# A Nanobody on the Paired Helices of a Bacterial Roadblock/LC7 Domain

## The target and its site

The target is a bacterial Roadblock/LC7 domain-containing protein; the stretch used here may be one domain of a longer chain. Roadblock/LC7 domains are small folds, many of which help regulate GTPases.

Target sequence: MGQGNLILREREYEAFQSVLRKLLSEAYAKVVFLVDKNGTLLASAGQTERFDTTSLASLAAGNIAATGGLANLIGEKEFSILFHEGERDNMHISVVADRLILVVIFDRRSSVGLVRLRVRRVSMELETILAAVLEDAGGEAGVIEELTEDDIESLFK

The binder is a nanobody, a single antibody domain that meets its target mainly through three loops, CDR1, CDR2 and CDR3. Both chains are numbered sequentially from their first residue, so the positions do not follow an antibody numbering scheme.

Starting binder sequence: QVQLVESGGGLVQAGGSLRLSCVVSGSNFSENGYGWYRQAPGKQRELVAAITNGDVALYVDSVKGRFTISKDNAKKTVYLQMNSLKPEDTADYFCNLGTVSNRRGGVWGQGTQVTVSS

Structures and binding effects alike are computed by a model here; none is measured.

The site lies mostly on two helical stretches of the target, one running from R11 to K22 and the other from M124 to E135, with A97 in a loop nearby. Its surface is mixed. A15, V19, I129, L130, A131, A132 and L134 offer apolar ground, while R11 and K22 bring positive charge and E125, E127 and E135 negative charge.

In the starting pose, the binder's CDR2 reaches both stretches. V56 rests against target A15, S18 and V19, T52 hydrogen-bonds to E125, and the backbone of G54 bonds to K22 and E125. CDR3 covers the second stretch, with V100 against L130, A131 and L134. Beside CDR2, framework residue D61 forms a salt bridge with target R11.

Each round below swaps one or two binder residues and is compared with the reference, the best design so far.

## CDR2 and CDR3 across the two helices

Round 1 makes V56A/G98F, one swap in CDR2 and one in CDR3. The pair brings a large predicted loss, and the reference stays as it was. In the reference, V56 lies against A15, S18 and V19 of the target, and G98 bonds to T128 through its backbone. With the swaps, the model finds no placement it trusts for either residue. Phenylalanine's bulk in place of a glycine may be hard to accommodate, but alanine also gives up apolar surface, and the round cannot separate the two.

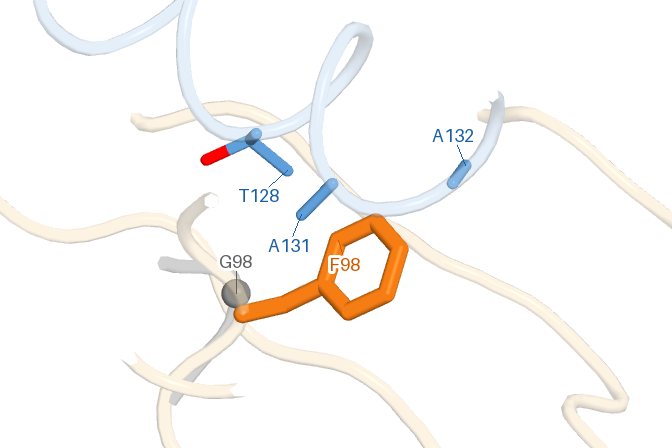
G98F laid onto the earlier design's pose, near target residues T128, A131 and A132, with the old side chain gray, the new one orange and the target's residues blue. Throughout, dashed lines are the polar contacts of just the one model drawn; the text goes by what most predictions agree on, which may be fewer bonds.

Round 2 makes N32S/Y59H, in CDR1 and CDR2. The pair is predicted to improve binding, a plain gain, and both swaps are carried into the reference. Neither residue has much to do with the target: N32 only grazes M124 and S32 loses even that, while position 59 stays at the margin of R11 as tyrosine or histidine. Nearby, V60 now rests on R11, and L58 loses its contact with I129. These small shifts do not explain the gain, nor show which swap matters.

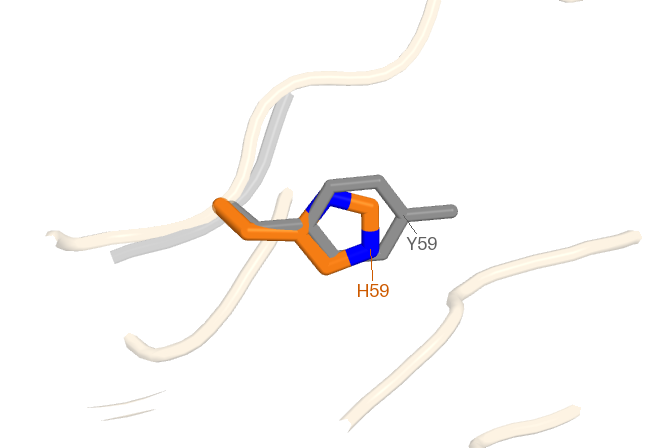
Y59H in CDR2, with no target residue close enough to be drawn.

Round 3 makes G33E/V100S, in CDR1 and CDR3. The predicted loss is large, and neither swap is kept. G33 sits lightly beside target T128. V100 does more, bonding to E127 through its backbone and lying against L130, A131 and L134. Neither new residue is placed with confidence. Serine is smaller and more polar than valine, so it probably suits this apolar patch less well, though the added charge of G33E could be equally to blame.

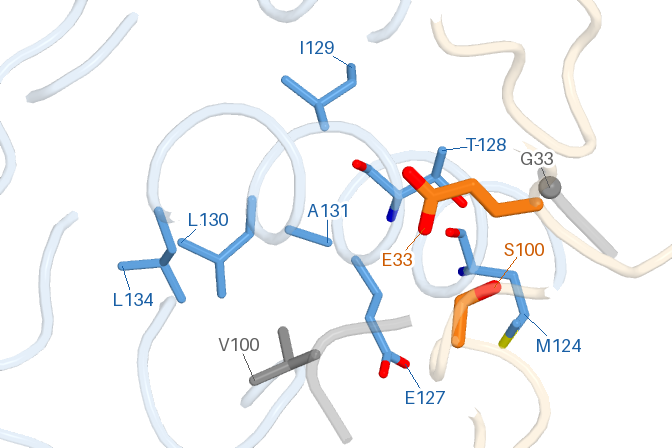
V100S and G33E laid onto the earlier design's pose, with target residues M124, E127, T128, I129, L130, A131 and L134.

## CDR2 beside R11

Round 4 makes a single swap, L58I. It is predicted to be harmless, with no real change either way, so the reference keeps L58. The leucine rests on target A132; the isoleucine instead meets R11, E12, A15 and I129. Elsewhere, the side chain of R103 gains a hydrogen bond to the backbone of L134. The two residues are equally apolar and alike in size, which may be why the rearrangement makes so little difference.

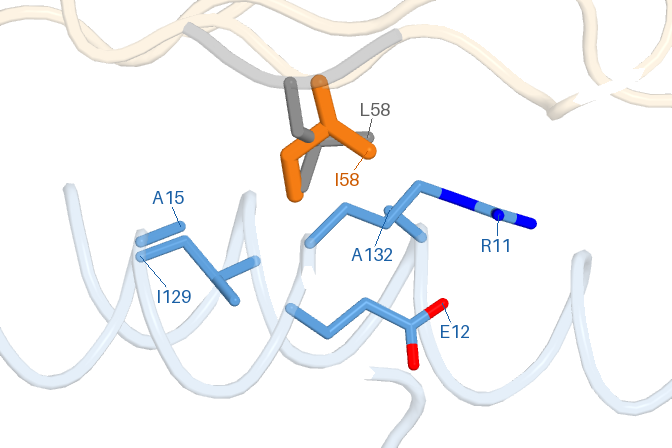
L58I in CDR2, with target residues R11, E12, A15, I129 and A132.

Round 5 makes D55H/H59E, both in CDR2. Together they are predicted to be severely harmful, and the reference is unchanged. Yet the modelled contacts hardly move: position 55 remains at the fringe of target E125, and position 59 at the fringe of R11. Simple charge arguments would even favor taking an acid away from E125 and placing one near R11. The contacts leave this loss unexplained.

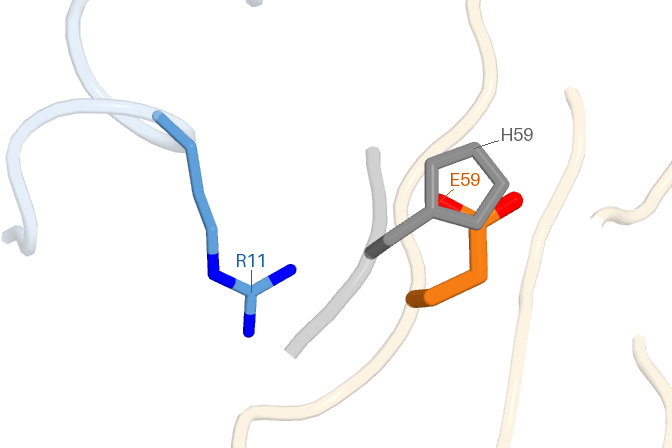
H59E in CDR2, with target residue R11.

## CDR3 and CDR2 around T128

Round 6 makes G98L in CDR3. Made alone, it gives a plain predicted gain and enters the reference. The backbone bond to target T128 remains, and the new side chain covers T128, A131 and A132, where glycine had nothing to offer. R103 now also lies against E135, and R104 forms a salt bridge with it, while N53 loses a bond to R121. The likeliest reason for the gain is the added apolar surface over the two alanines.

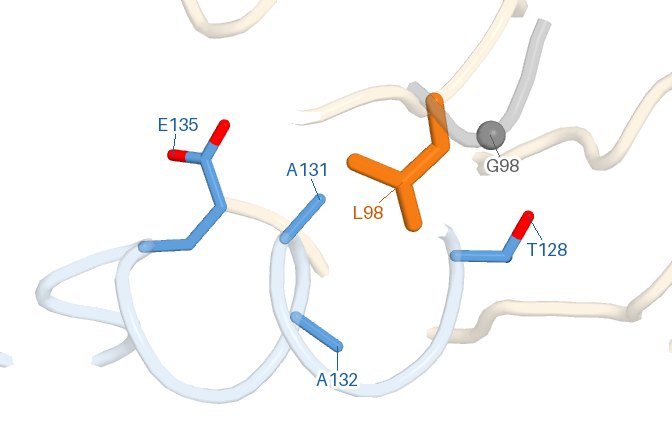
G98L in CDR3, with target residues T128, A131, A132 and E135.

Round 7 makes T52Y/L58M, both in CDR2. The result is a large predicted loss, and the swaps are dropped. T52 hydrogen-bonds to E125 and touches T128 and I129; L58 in this reference meets R11, E12 and A132. The model is unsure where either replacement goes. Tyrosine is much larger than threonine and may not fit so close to the helix, but methionine's share in the loss is unknown.

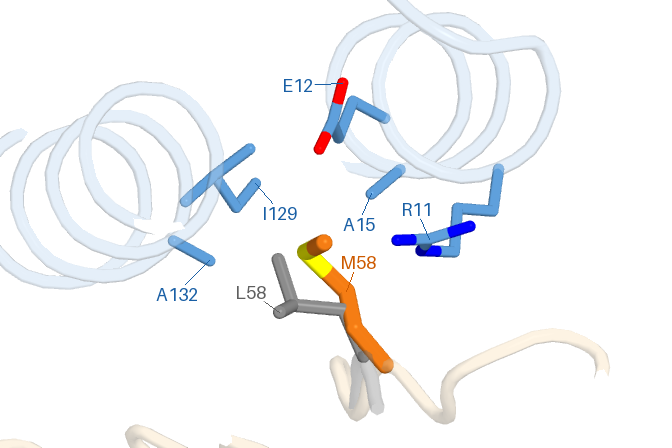
L58M in CDR2, with target residues R11, E12, A15, I129 and A132.

Round 8 makes L98A. The swap is predicted to be harmless, and the reference retains leucine. Alanine keeps the backbone bond to T128 and some contact with that residue, but no longer reaches A131 or A132, and the salt bridge between R104 and E135 disappears. Since leucine was a gain over glycine, a small apolar side chain may already supply much of what this position needs.

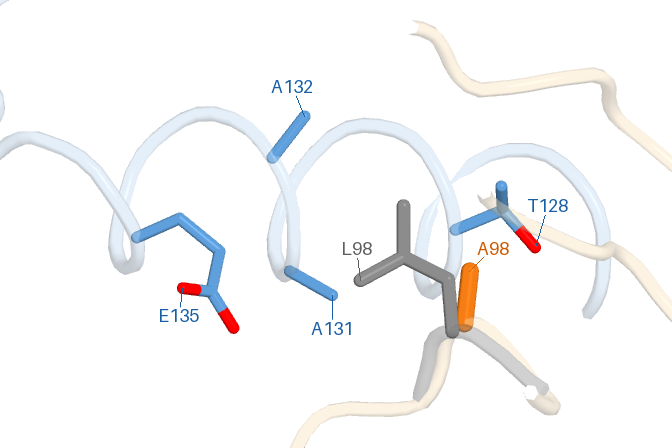
L98A in CDR3, with target residues T128, A131, A132 and E135.

## CDR1 and the flank of CDR3

Round 9 makes E31K/R103S. Binding is predicted to be badly impaired, so both original residues stay. E31 merely skirts M124. R103 is far more engaged: it lies along A131, L134 and E135, and its side chain bonds to the backbone of L134. Neither replacement has a dependable position. Serine lacks arginine's length and its positive charge beside E135, a plausible cause, although E31K was not tested separately.

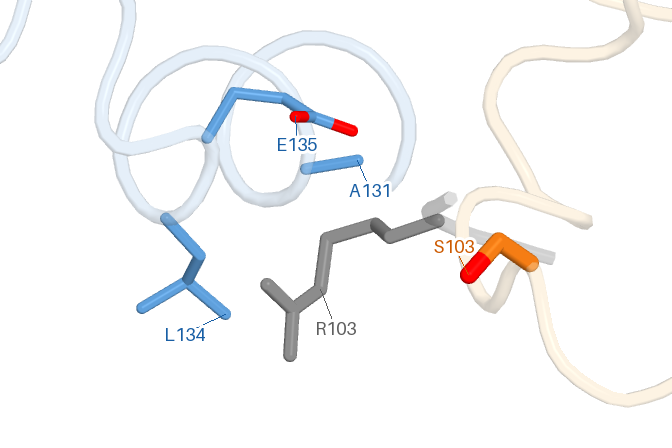
R103S laid onto the earlier design's pose, with target residues A131, L134 and E135.

Round 10 makes H59Y/L98N, in CDR2 and CDR3. This pair too carries a large predicted loss, and the reference is unaltered. Position 59 still only brushes R11. N98 bonds to the backbone of T128 through its side chain, but gives up A131 and A132, and the contacts of R103 and R104 with E135 vanish as well. Asparagine's polarity may suit the alanines poorly; returning tyrosine to position 59 may also contribute.

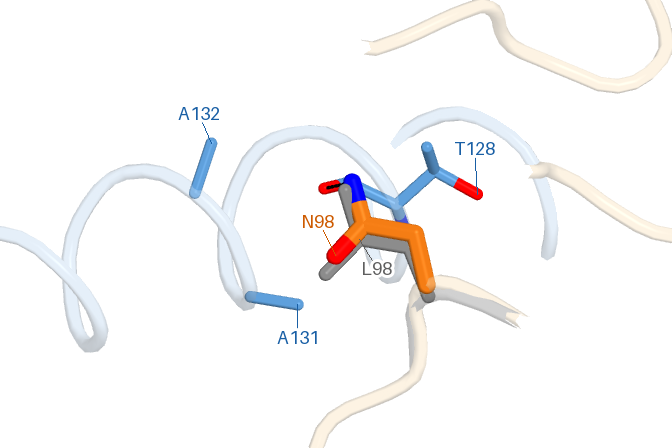
L98N in CDR3, with the old binder laid onto the new pose, near target residues T128, A131 and A132.

## The turn of CDR2 and its surroundings

Round 11 makes A50R/G54Y. The two are predicted to be strongly harmful together, and the reference stands. A50 lies near A132 with little real contact, whereas the backbone of G54 bonds to both K22 and E125. After the swaps, neither residue can be located reliably. Both replacements are far larger than what they replace, so crowding is a reasonable suspicion, at one position or both.

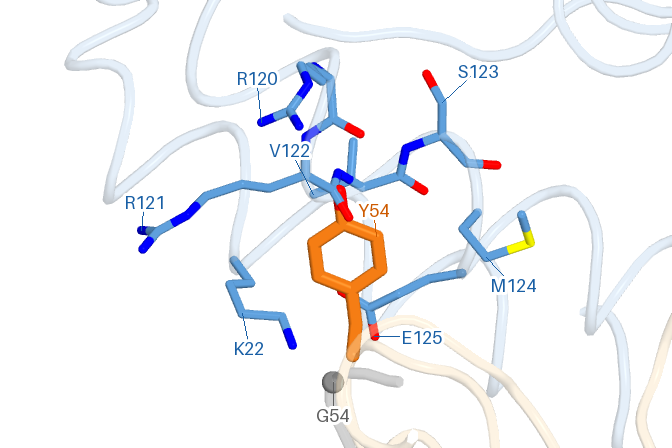
G54Y laid onto the earlier design's pose, with target residues K22, R120, R121, V122, S123, M124 and E125.

Round 12 makes T52K/L98Y. Another large predicted loss follows, and neither swap is adopted. T52 holds its hydrogen bond to E125, and L98 covers T128, A131 and A132; the new residues have no trustworthy pose. Lysine's positive charge might seem welcome near E125, so charge alone does not account for the result. The greater size of both side chains may, but the round does not say which matters.

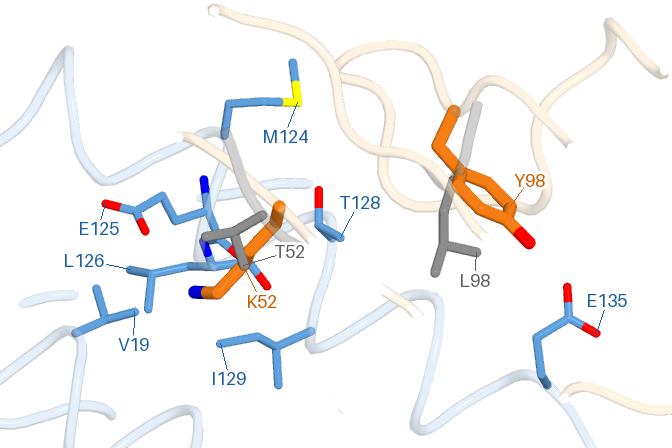
L98Y and T52K laid onto the earlier design's pose, with target residues V19, M124, E125, L126, T128, I129 and E135.

Round 13 makes G33L/L58Y, in CDR1 and CDR2. The predicted loss is large once more, and the reference keeps G33 and L58. The glycine sits next to T128 with slight contact; the leucine at 58 rests on R11, E12 and A132. The model commits to no clear position for either new residue. A leucine side chain where glycine had none may crowd the interface, but tyrosine at 58 could also be the cause.

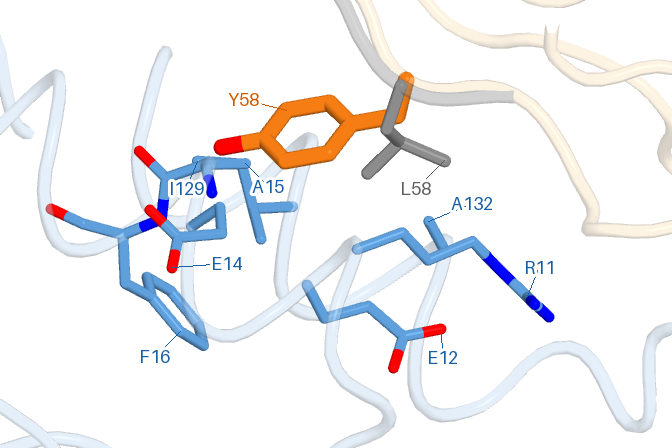
L58Y laid onto the earlier design's pose, with target residues R11, E12, E14, A15, F16, I129 and A132.

## CDR2 and CDR3 along the helices

Round 14 makes N53S/L58I, both in CDR2. The pair is predicted to be helpful, a plain gain, and both swaps join the reference. N53 had bonded through its side chain to the backbone of E125; S53 merely lies close to M124 and E125. I58 keeps R11, trades E12 and A132 for A15 and I129, and remains apolar. The model also drops the backbone bond from L98 to T128 and the salt bridge from R104 to E135. With so many contacts lost, the listed interactions do not explain the gain. L58I alone was neutral in an earlier reference, but N53S has no test of its own.

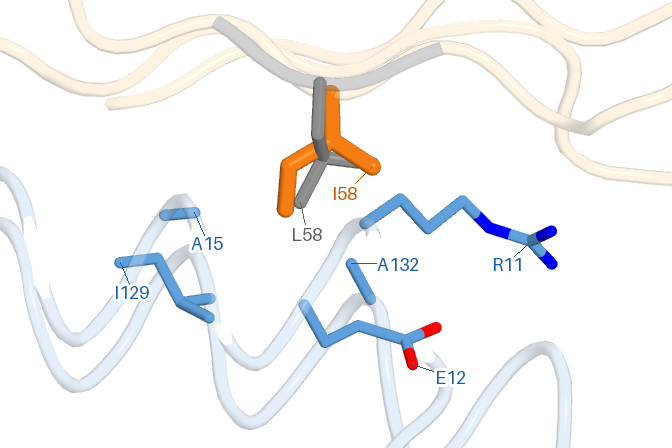
L58I in CDR2, with target residues R11, E12, A15, I129 and A132.

Round 15 makes I58F. It is predicted to be harmless, with no clear change, and isoleucine stays. Phenylalanine keeps R11, A15 and I129 and adds A132, while L47 loses E135 and D61 loses its salt bridge with R11. The wider apolar contact may offset those losses.

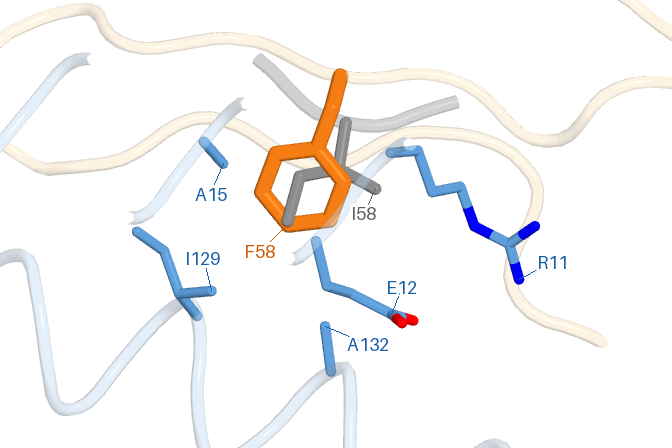
I58F in CDR2, with target residues R11, E12, A15, I129 and A132.

Round 16 makes G33N/V100P, in CDR1 and CDR3. The pair is predicted to impair binding heavily, and the reference is retained. G33 has only a light touch on T128, while V100 bonds to E127 through its backbone and lies against E127, L130, A131 and L134. Neither substitute is confidently placed. Proline stiffens the backbone and may disturb the bond at 100, though G33N remains a possible contributor.

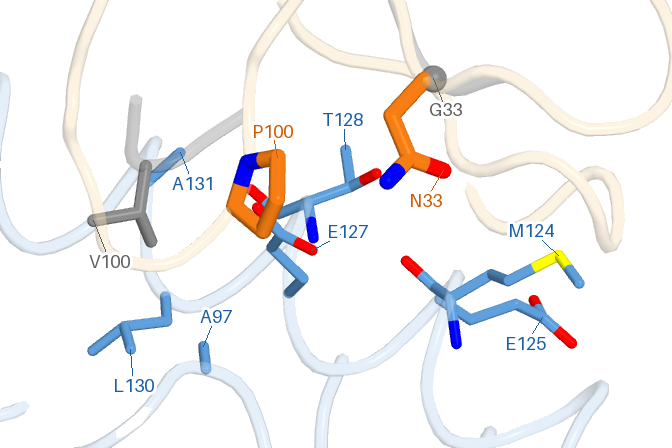
V100P and G33N laid onto the earlier design's pose, with target residues A97, M124, E125, E127, T128, L130 and A131.

## The complete interface

The best design is therefore the reference from round 14, carrying N32S, N53S, L58I, Y59H and G98L. Its predicted gain over the starting binder is large, and its modelled interface is confident.

Final binder sequence: QVQLVESGGGLVQAGGSLRLSCVVSGSNFSESGYGWYRQAPGKQRELVAAITSGDVAIHVDSVKGRFTISKDNAKKTVYLQMNSLKPEDTADYFCNLLTVSNRRGGVWGQGTQVTVSS

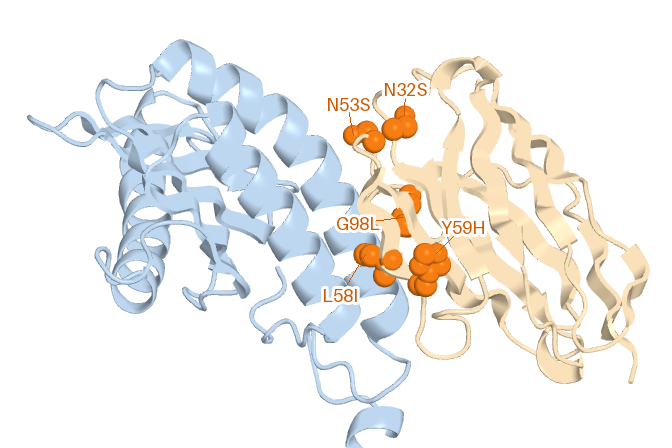
The whole final complex, target pale blue and binder pale orange, with the side chains that differ from the start shown as orange spheres.

## What this target wants from a binder

The predictions favor apolar side chains over the apolar ground between the charges. At position 98, leucine improves on glycine and alanine does about as well, while phenylalanine, tyrosine and asparagine appear only in losing pairs. At 58, leucine, isoleucine and phenylalanine are close to interchangeable when swapped singly; methionine and tyrosine are seen only in losing pairs. Valine is the safe choice at 100, facing L130, A131 and L134, and at 56, facing A15 and V19.

Around this core, the predictions favor keeping threonine at 52 beside E125, arginine at 103 beside E135, and glycine at 33 and 54. D61 offers R11 a matching charge, although losing that salt bridge in round 15 came at no clear cost. Histidine at 59 and serine at 32 and 53 belong to winning pairs, so their separate worth is unknown.

What to avoid, on this evidence, is bulk at 33, 52 and 54, and polar replacements at 98 and 100. These warnings are provisional: every large loss came from a pair, and none of those swaps was tried alone.